Side-chain changes in a minibinder against a WbqC family protein

The target is a WbqC family protein from Bacteroidota: MTFLERKERRLKNNWKSNSLKTLIHPTYFPNIMIFATIVQNDAIWEAQDNYQKQTYRNRCYVSTDQGKQILSIPIKHVGGTQGRQKYKDVQIENDYKWQRQHWRTLQTAYRTSPFFEYYEDEIAPIFENEFKFLFDLNLKTIEVISDCLQIEMAQDQTETYKVDLQSTILDARSLVSCKKEHPFKQEAYVQVFGDRHGFIQNVSVLDLLFNEGTNTLSYLNNINLGFTNG

The starting minibinder is: SFEERREYDLKALYRELQKVLKENGDKMTEEEKEELQEIKDEIAESLKRGKYEEHAKEIKRLLKRTIKFLHRFKQL

Here is the predicted structure of the unmutated complex.
């Protein structure tokens, strides 16, 4: 039996039988709920929506010795009458040393975690290479995590913006909002500082990767996401 | 310590390789089984040799390779 025949047989045996084409925004080192959605489904990247402030588009959260901490990417202001800007056109403000700041925070927060040392060389280039566009950076962060997990990353992007979708497409674009609550049950795992401040839910997938390592994908696949259309 | 951490990681990942072979061995190609055995042998050699700091770069590369190998089979 060839590798291709075995792969096809696994797919027939209910592997990803609940997989749906799912429209979602790429985000900065996505939180566990977003990344579980990406992993459990056939992601399509929303590339034609407008940028909205105070969303996961330019921020992620990590667990540090001080508790939950934000990592926020500064973006360039567009002045005057350009109040509406497509997400894919948002530029990063690289005059601020956000990459050095974020990388130092990650190193300090996770250097004692079980797996940071074994992933750091793959993650570090995000903070060493210059990125002009926020959208491109976010896709690269998802690509880097996907490479760490040895999974394929979705490549399809939307070409037009649609409010209403075909019934065969799960709309997960609302997951980009920091303010919208979604059904989500997460089993606790050991976090570096969990004995100090307790388990912090739904932080960046980086937290899961650095603490659970080779068990990360299994953990993500076992999450019951509990939504039908977002 | 560095030495204790390296020994722990080598032993833990060796056990994970044994578990993957037991649980997924019938789904592996001959080439994949050979790769698994090669990694196990290198881990065993590193544990017998000790002196983890003197071989730190080699052992880190081995552990990274082991983690990537394990990821491939924990998807299946």
């Amino acid at each position: 039996m060839t590798f291709l025949e075995r792969k096809e047989r696994r797919l027939k045996n209910n592997w990803k039988s609940n997989s749906l084409k799912t429209l979602i925004h790429p985000t900065y080192f996505p939180n566990i709920m977003i990344f579980a959605t990406i992993v459990q489904n056939d992601a399509i990247w929303e590339a034609q929506d407008n940028y909205q402030k105070q969303t996961y588009r330019n921020r992620c959260y990590v667990s540090t010795d001080q508790g939950k901490q934000i990592l926020s990417i500064p973006i360039k202001h567009v002045g005057g009458t350009q109040g509406r800007q497509k997400y894919k056109d948002v530029q990063i403000e690289n005059d601020y040393k956000w990459q050095r700041q974020h990388w130092r925070t990650l190193q300090t927060a996770y250097r004692t975690s079980p797996f940071f040392e074994y992933y750091e060389d793959e993650i570090a280039p995000i903070f060493e290479n210059e990125f002009k566009f926020l959208f491109d950076l976010n896709l690269k962060t998802i690509e880097v995590i996907s490479d760490c997990l040895q999974i394929e990353m979705a490549q399809d992007q939307t070409e037009t913006y649609k409010v209403d979708l075909q019934s065969t497409i799960l709309d997960a674009r609302s997951l980009v909002s920091c303010k919208k609550e979604h059904p989500f049950k997460q089993e606790a795992y050991v976090q570096v500082f969990g004995d100090r401040h307790g388990f912090i839910q739904n932080v960046s997938v980086l937290d899961l990767l650095f603490n659970e390592g080779t068990n990360t994908l299994s953990y993500l696949n076992n999450i019951n996401l509990g939504f039908t259309n977002g | 310590s560095f030495e204790e951490r390296r020994e722990y990681d080598l032993k833990a990942l060796y056990r994970e390789l044994q578990k993957v072979l037991k649980e997924n061995g019938d789904k592996m190609t001959e080439e994949e089984k050979e790769e698994l055995q090669e990694i196990k042998d290198e881990i065993a050699e590193s544990l017998k040799r000790g002196k983890y700091e003197e071989h730190a770069k080699e052992i880190k590369r081995l552990l990274k390779r082991t983690i990537k190998f394990l990821h491939r089979f924990k998807q299946l």

The structures and all effects on binding described here are computed predictions, not measurements.

1. Ala12Tyr alters helix 1 of the starting binder, our first template, where the alanine has no lasting contact with the target. The design ranks far higher and becomes the template. Tyr12 only grazes target Phe115 and Asn215. Its ring may help cover the interface edge, but such light contact hardly explains so large a gain.

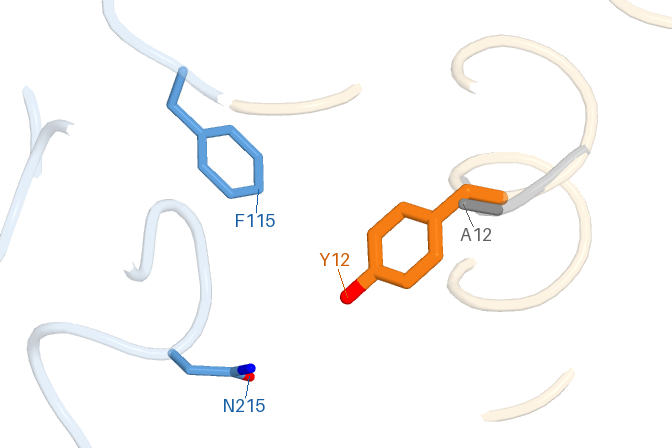
Ala12Tyr beside target Phe115 and Asn215, with the old side chain gray, the new one orange and target residues blue. In every panel, a dashed line is a polar contact in that particular model; the discussion ignores those that don't recur across predictions.

2. Arg5Asn replaces a helix 1 arginine that hydrogen bonds to the backbone of target Ser113 and Pro114. The modelled interaction gets weaker, so Arg5 stays. Asparagine makes no consistent contact, probably because it is too short to reach that loop.

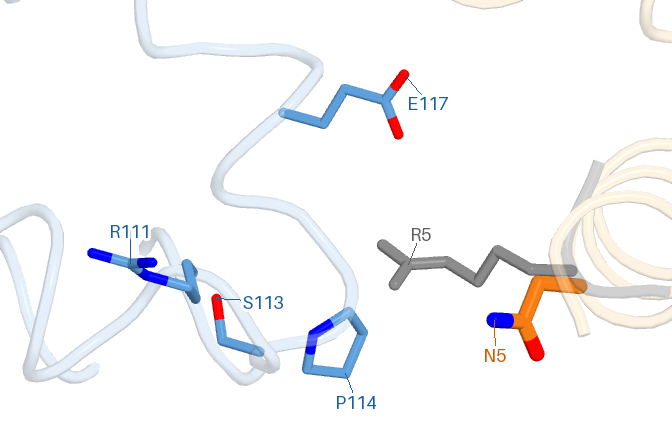
Arg5Asn with target Arg111, Ser113, Pro114 and Glu117.

3. Asp9Val changes a helix 1 residue that hydrogen bonds to target Tyr118 and lies against it. The ranking barely moves, and the template is kept. Valine touches target Pro114, Phe115 and Tyr118, but binder positions 6 and 9 both lose their hydrogen bonds to Tyr118, and binder Arg5 rearranges its contacts. The added nonpolar contact may roughly repay the lost bonds.

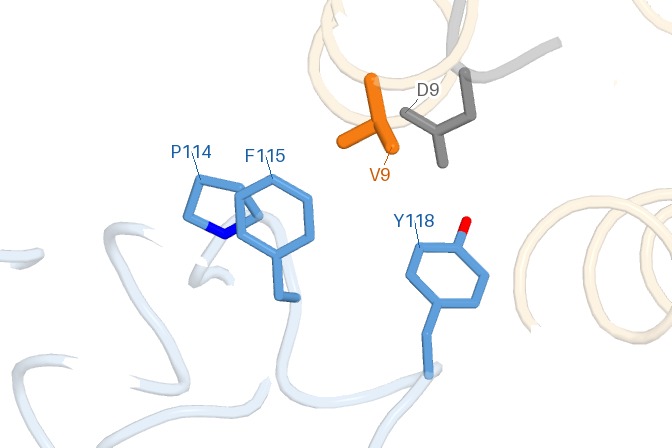
Asp9Val with target Pro114, Phe115 and Tyr118.

4. Asp9Trp exchanges the same partner of target Tyr118 for an aromatic residue. This design is far inferior by the score and is dropped. The binder can no longer be placed reliably, so its contacts are unknown. An indole is probably too bulky for the space beside Tyr118.

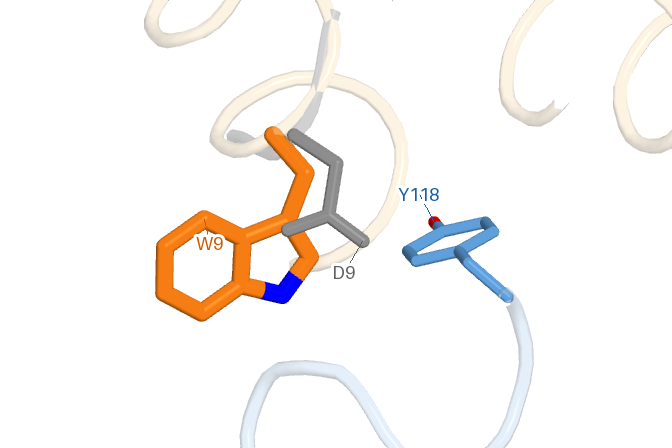
Asp9Trp laid onto the template's pose, with target Tyr118.

5. Leu13Phe changes a helix 1 leucine that has no regular contact with the target. It is predicted to stabilize the complex and is carried forward. Phe13 rests against target Phe115, and binder Tyr12 now settles there too, while binder Ile67 loses touch with that ring. A small aromatic cluster around Phe115 is the likely benefit.

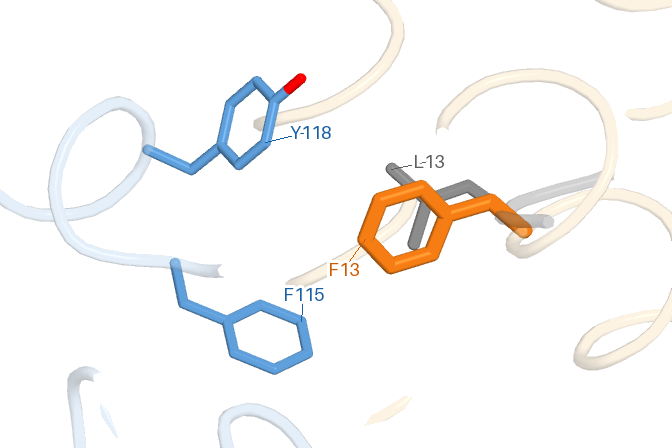
Leu13Phe with target Phe115 and Tyr118.

6. His71Thr replaces a helix 3 histidine that hydrogen bonds to target Tyr119 and the Cys148 backbone and touches Leu149, Gln150 and Thr214. The design ranks about level, and His71 is retained. Threonine keeps only the Leu149 and Gln150 contacts, and the pose shifts. Binder Ile67 regains target Phe115 as Tyr12 leaves it, and binder Lys68 trades its salt bridge with target Glu122 for a backbone hydrogen bond to Gln150. This rearrangement may offset the losses.

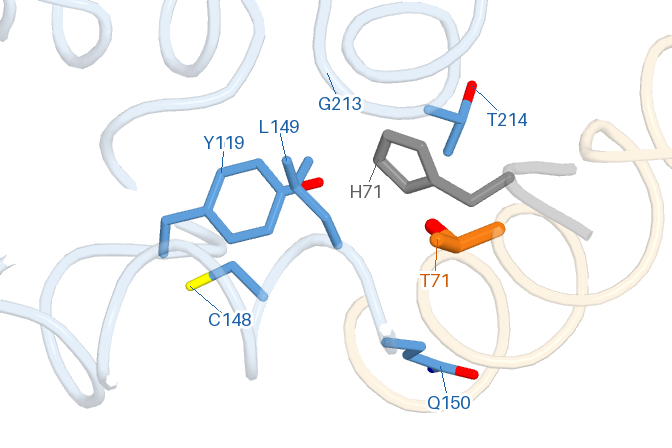
His71Thr with target Tyr119, Cys148, Leu149, Gln150 and Thr214.

7. Phe73Ile changes a helix 3 residue that leans on the target's Arg6. The result is superior by the score and becomes the template. Ile73 has no lasting target contact, but binder Glu32 gains a salt bridge with target Arg9, and binder Arg72 and Gln75 gain hydrogen bonds to target Gln150. Removing the ring may let these residues seat better.

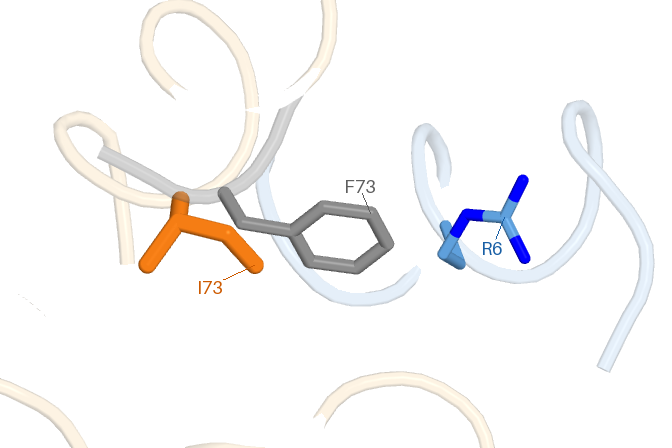
Phe73Ile with the target's Arg6.

8. Lys22Glu reverses a charge on helix 1, at a position with no target partner. The modelled interaction is essentially unchanged, and the change is not kept. Glutamate also stays clear of the target, which probably explains the tolerance, although binder Thr29 loses contact with target Met1.

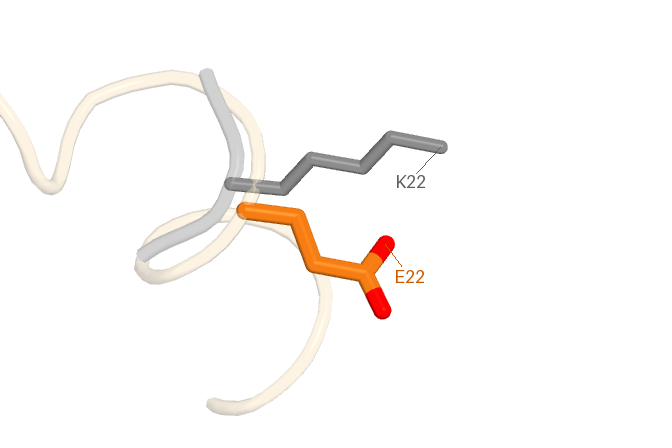
Lys22Glu, with no target residue near enough to draw.

9. Glu31Ile replaces a helix 2 glutamate that just brushes target Met1. The design ranks alongside the template, which stays. Isoleucine finds no steady partner, suggesting that the touch on the target's terminus contributes little.

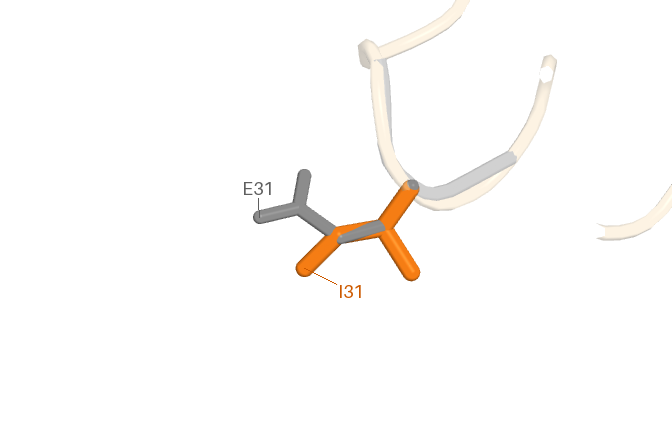
Glu31Ile, with the old binder laid onto the new pose and no target residue in drawing range.

10. Ile67Ala shortens a helix 3 side chain lying against target Tyr118, Tyr119 and Thr214. It is predicted to destabilize the complex greatly, so Ile67 remains. No dependable binding arrangement emerges. A methyl group presumably leaves a gap in the middle of the nonpolar interface.

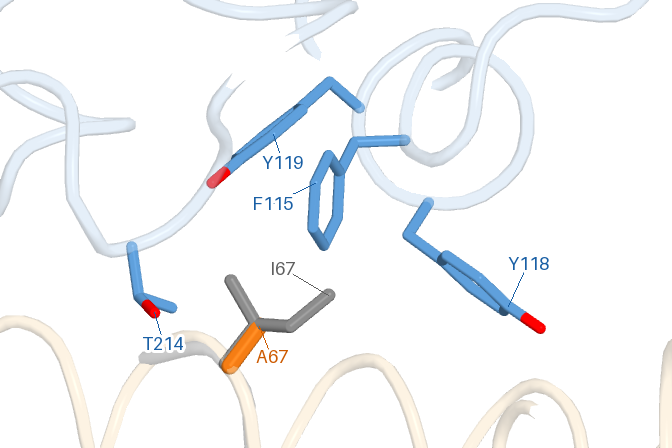
Ile67Ala laid onto the template's pose, with target Phe115, Tyr118, Tyr119 and Thr214.

11. Asp9Leu returns to the aspartate that hydrogen bonds to target Tyr118. The design ranks lower and is set aside. Leucine touches Tyr118 without the hydrogen bond, binder Arg6 loses its links to target Glu117 and Tyr118, and binder Arg5 loses its bond to target Pro114. Unlike valine on the earlier template, leucine adds no contact with Pro114 or Phe115, so the losses seem to go uncompensated.

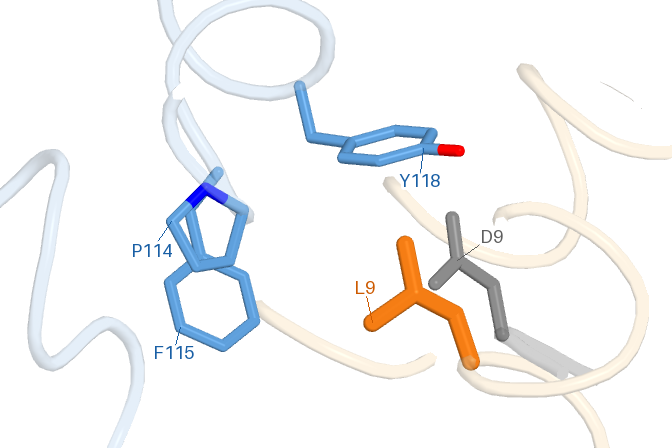
Asp9Leu with target Pro114, Phe115 and Tyr118.

12. Arg5Lys changes the arginine that, in this template, hydrogen bonds to the target Pro114 backbone and pairs with Glu117. The two designs are comparable by the score, and arginine stays. Lysine preserves both interactions. Together with the asparagine result, this suggests that length and positive charge are what matter here.

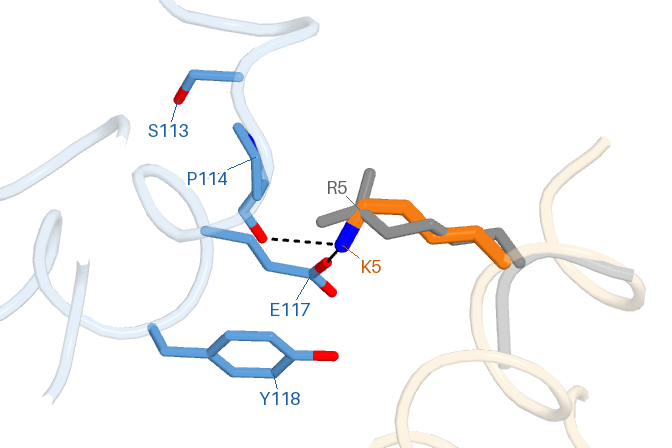
Arg5Lys with target Ser113, Pro114, Glu117 and Tyr118.

13. Ile39Leu swaps isomers at a helix 2 position that does not engage the target. Predicted stability is about the same, and the template stands. Leucine makes no target contact either, and likely fills the same role within the binder.

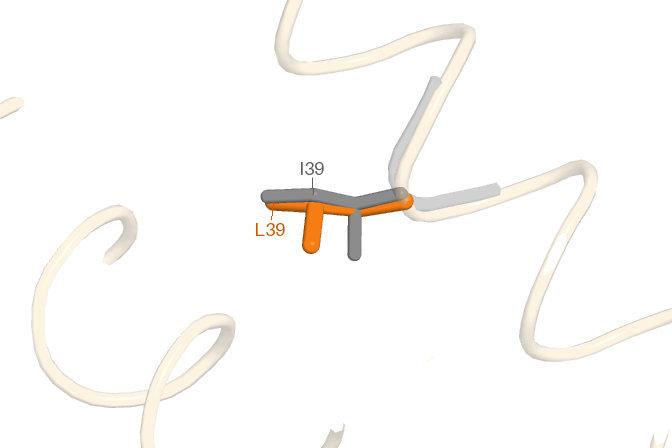
Ile39Leu, with no target residue close enough to show.

14. Glu42Leu removes a helix 2 charge that has no steady partner on the target. The ranking holds roughly still, and Glu42 is kept. Leucine also lies away from the interface, so its nonpolar surface apparently has nothing on the target to cover.

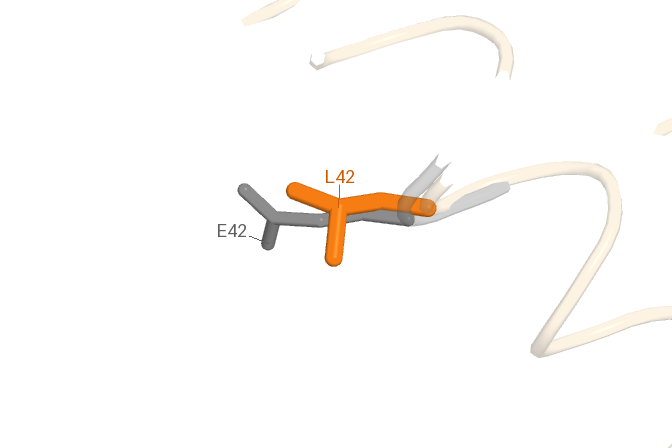
Glu42Leu, with no target residue within drawing distance.

15. Arg6Ser replaces the binder's helix 1 arginine that forms a salt bridge with target Glu117 and a hydrogen bond to Tyr118. The modelled interaction is about as strong as before, and the template is unchanged. Serine makes neither contact, so the contacts do not readily explain the result. Binder Arg5, which also pairs with Glu117, may make this arginine dispensable.

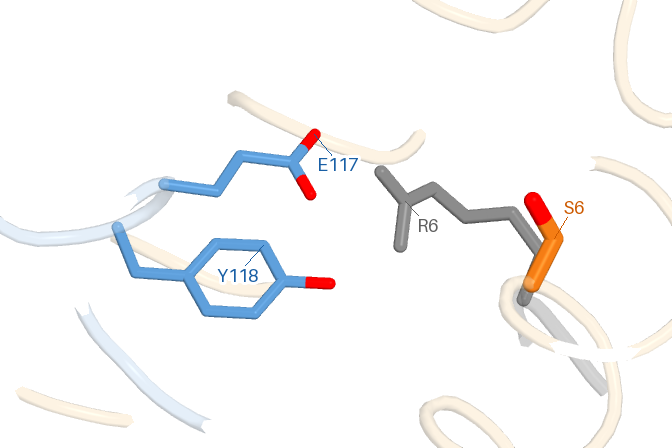
Binder Arg6Ser with target Glu117 and Tyr118.

16. Leu63Lys changes a helix 3 leucine that sits against target Tyr118. The design ranks far lower and is discarded. Its placement on the target is too uncertain to read contacts from. The likely cost is burying a charge where a compact nonpolar side chain meets the ring.

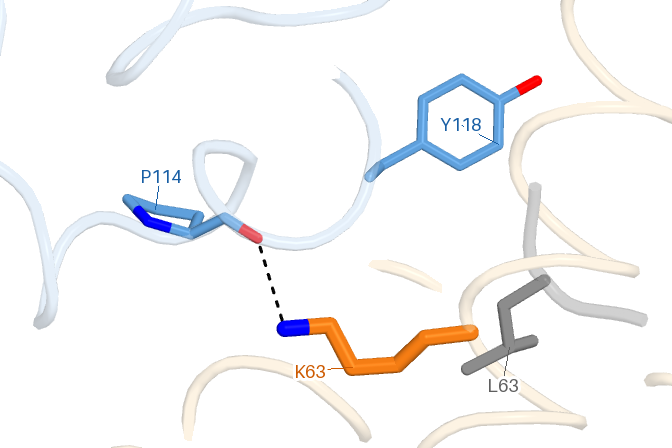
Leu63Lys laid onto the template's pose, with target Pro114 and Tyr118.

17. Leu63Trp puts an aromatic residue at that same contact with target Tyr118. The modelled interaction gets much weaker, and Leu63 stays. Tryptophan still touches Tyr118, but binder Asp9 and Lys60 no longer lie against that ring, and Lys60 also loses its packing with target Glu117. The indole seems to crowd out its neighbours, so size appears to matter as well as nonpolar character.

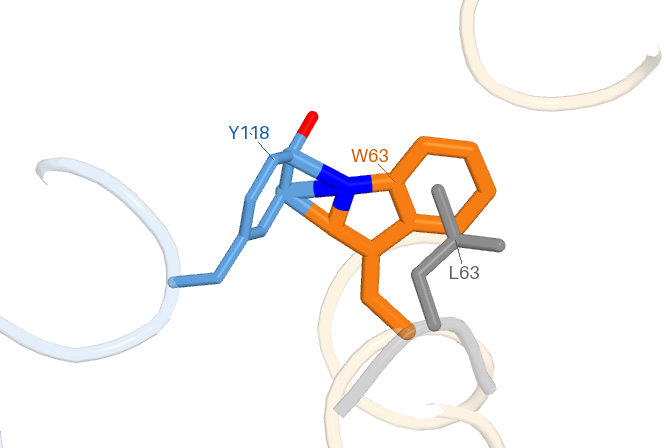
Leu63Trp with target Tyr118.

The best design overall is design 7, carrying Ala12Tyr + Leu13Phe + Phe73Ile. It ranks far higher than the start, and its interface is predicted with confidence.

Its sequence is: SFEERREYDLKYFYRELQKVLKENGDKMTEEEKEELQEIKDEIAESLKRGKYEEHAKEIKRLLKRTIKFLHRIKQL

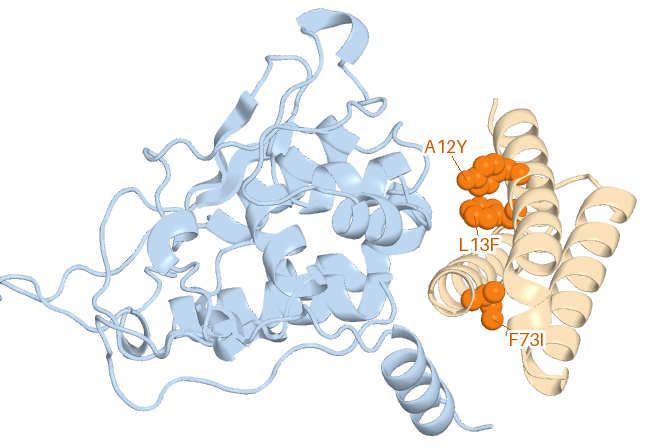
The final complex, with the target pale blue, the binder pale orange and the side chains of Ala12Tyr + Leu13Phe + Phe73Ile as orange spheres.

The predictions favor a binder that fits closely around target Tyr118 and Phe115. That means medium-sized aliphatic side chains at binder positions 63 and 67, against Tyr118, and aromatic ones at 12 and 13, against Phe115. Binder position 5 does best with arginine or lysine reaching target Pro114 and Glu117. Position 9 accepts aspartate or valine, and at 73 isoleucine is preferred to phenylalanine.

Around this core, binder Lys60, Lys64 and Lys68 pair with target Glu120, Asp121 and Glu122, while binder Arg72, Lys74 and Gln75 hydrogen bond to the target loops bearing Gln150 and Thr214, though no design tests these residues. Binder positions 6 and 71 tolerate the smaller polar residues tried, and the changes at 22, 31, 39 and 42 make little predicted difference. The changes to avoid, by these predictions, are shortening position 5 to asparagine, putting leucine or tryptophan at 9, introducing charge or bulk at 63, and trimming 67 to alanine.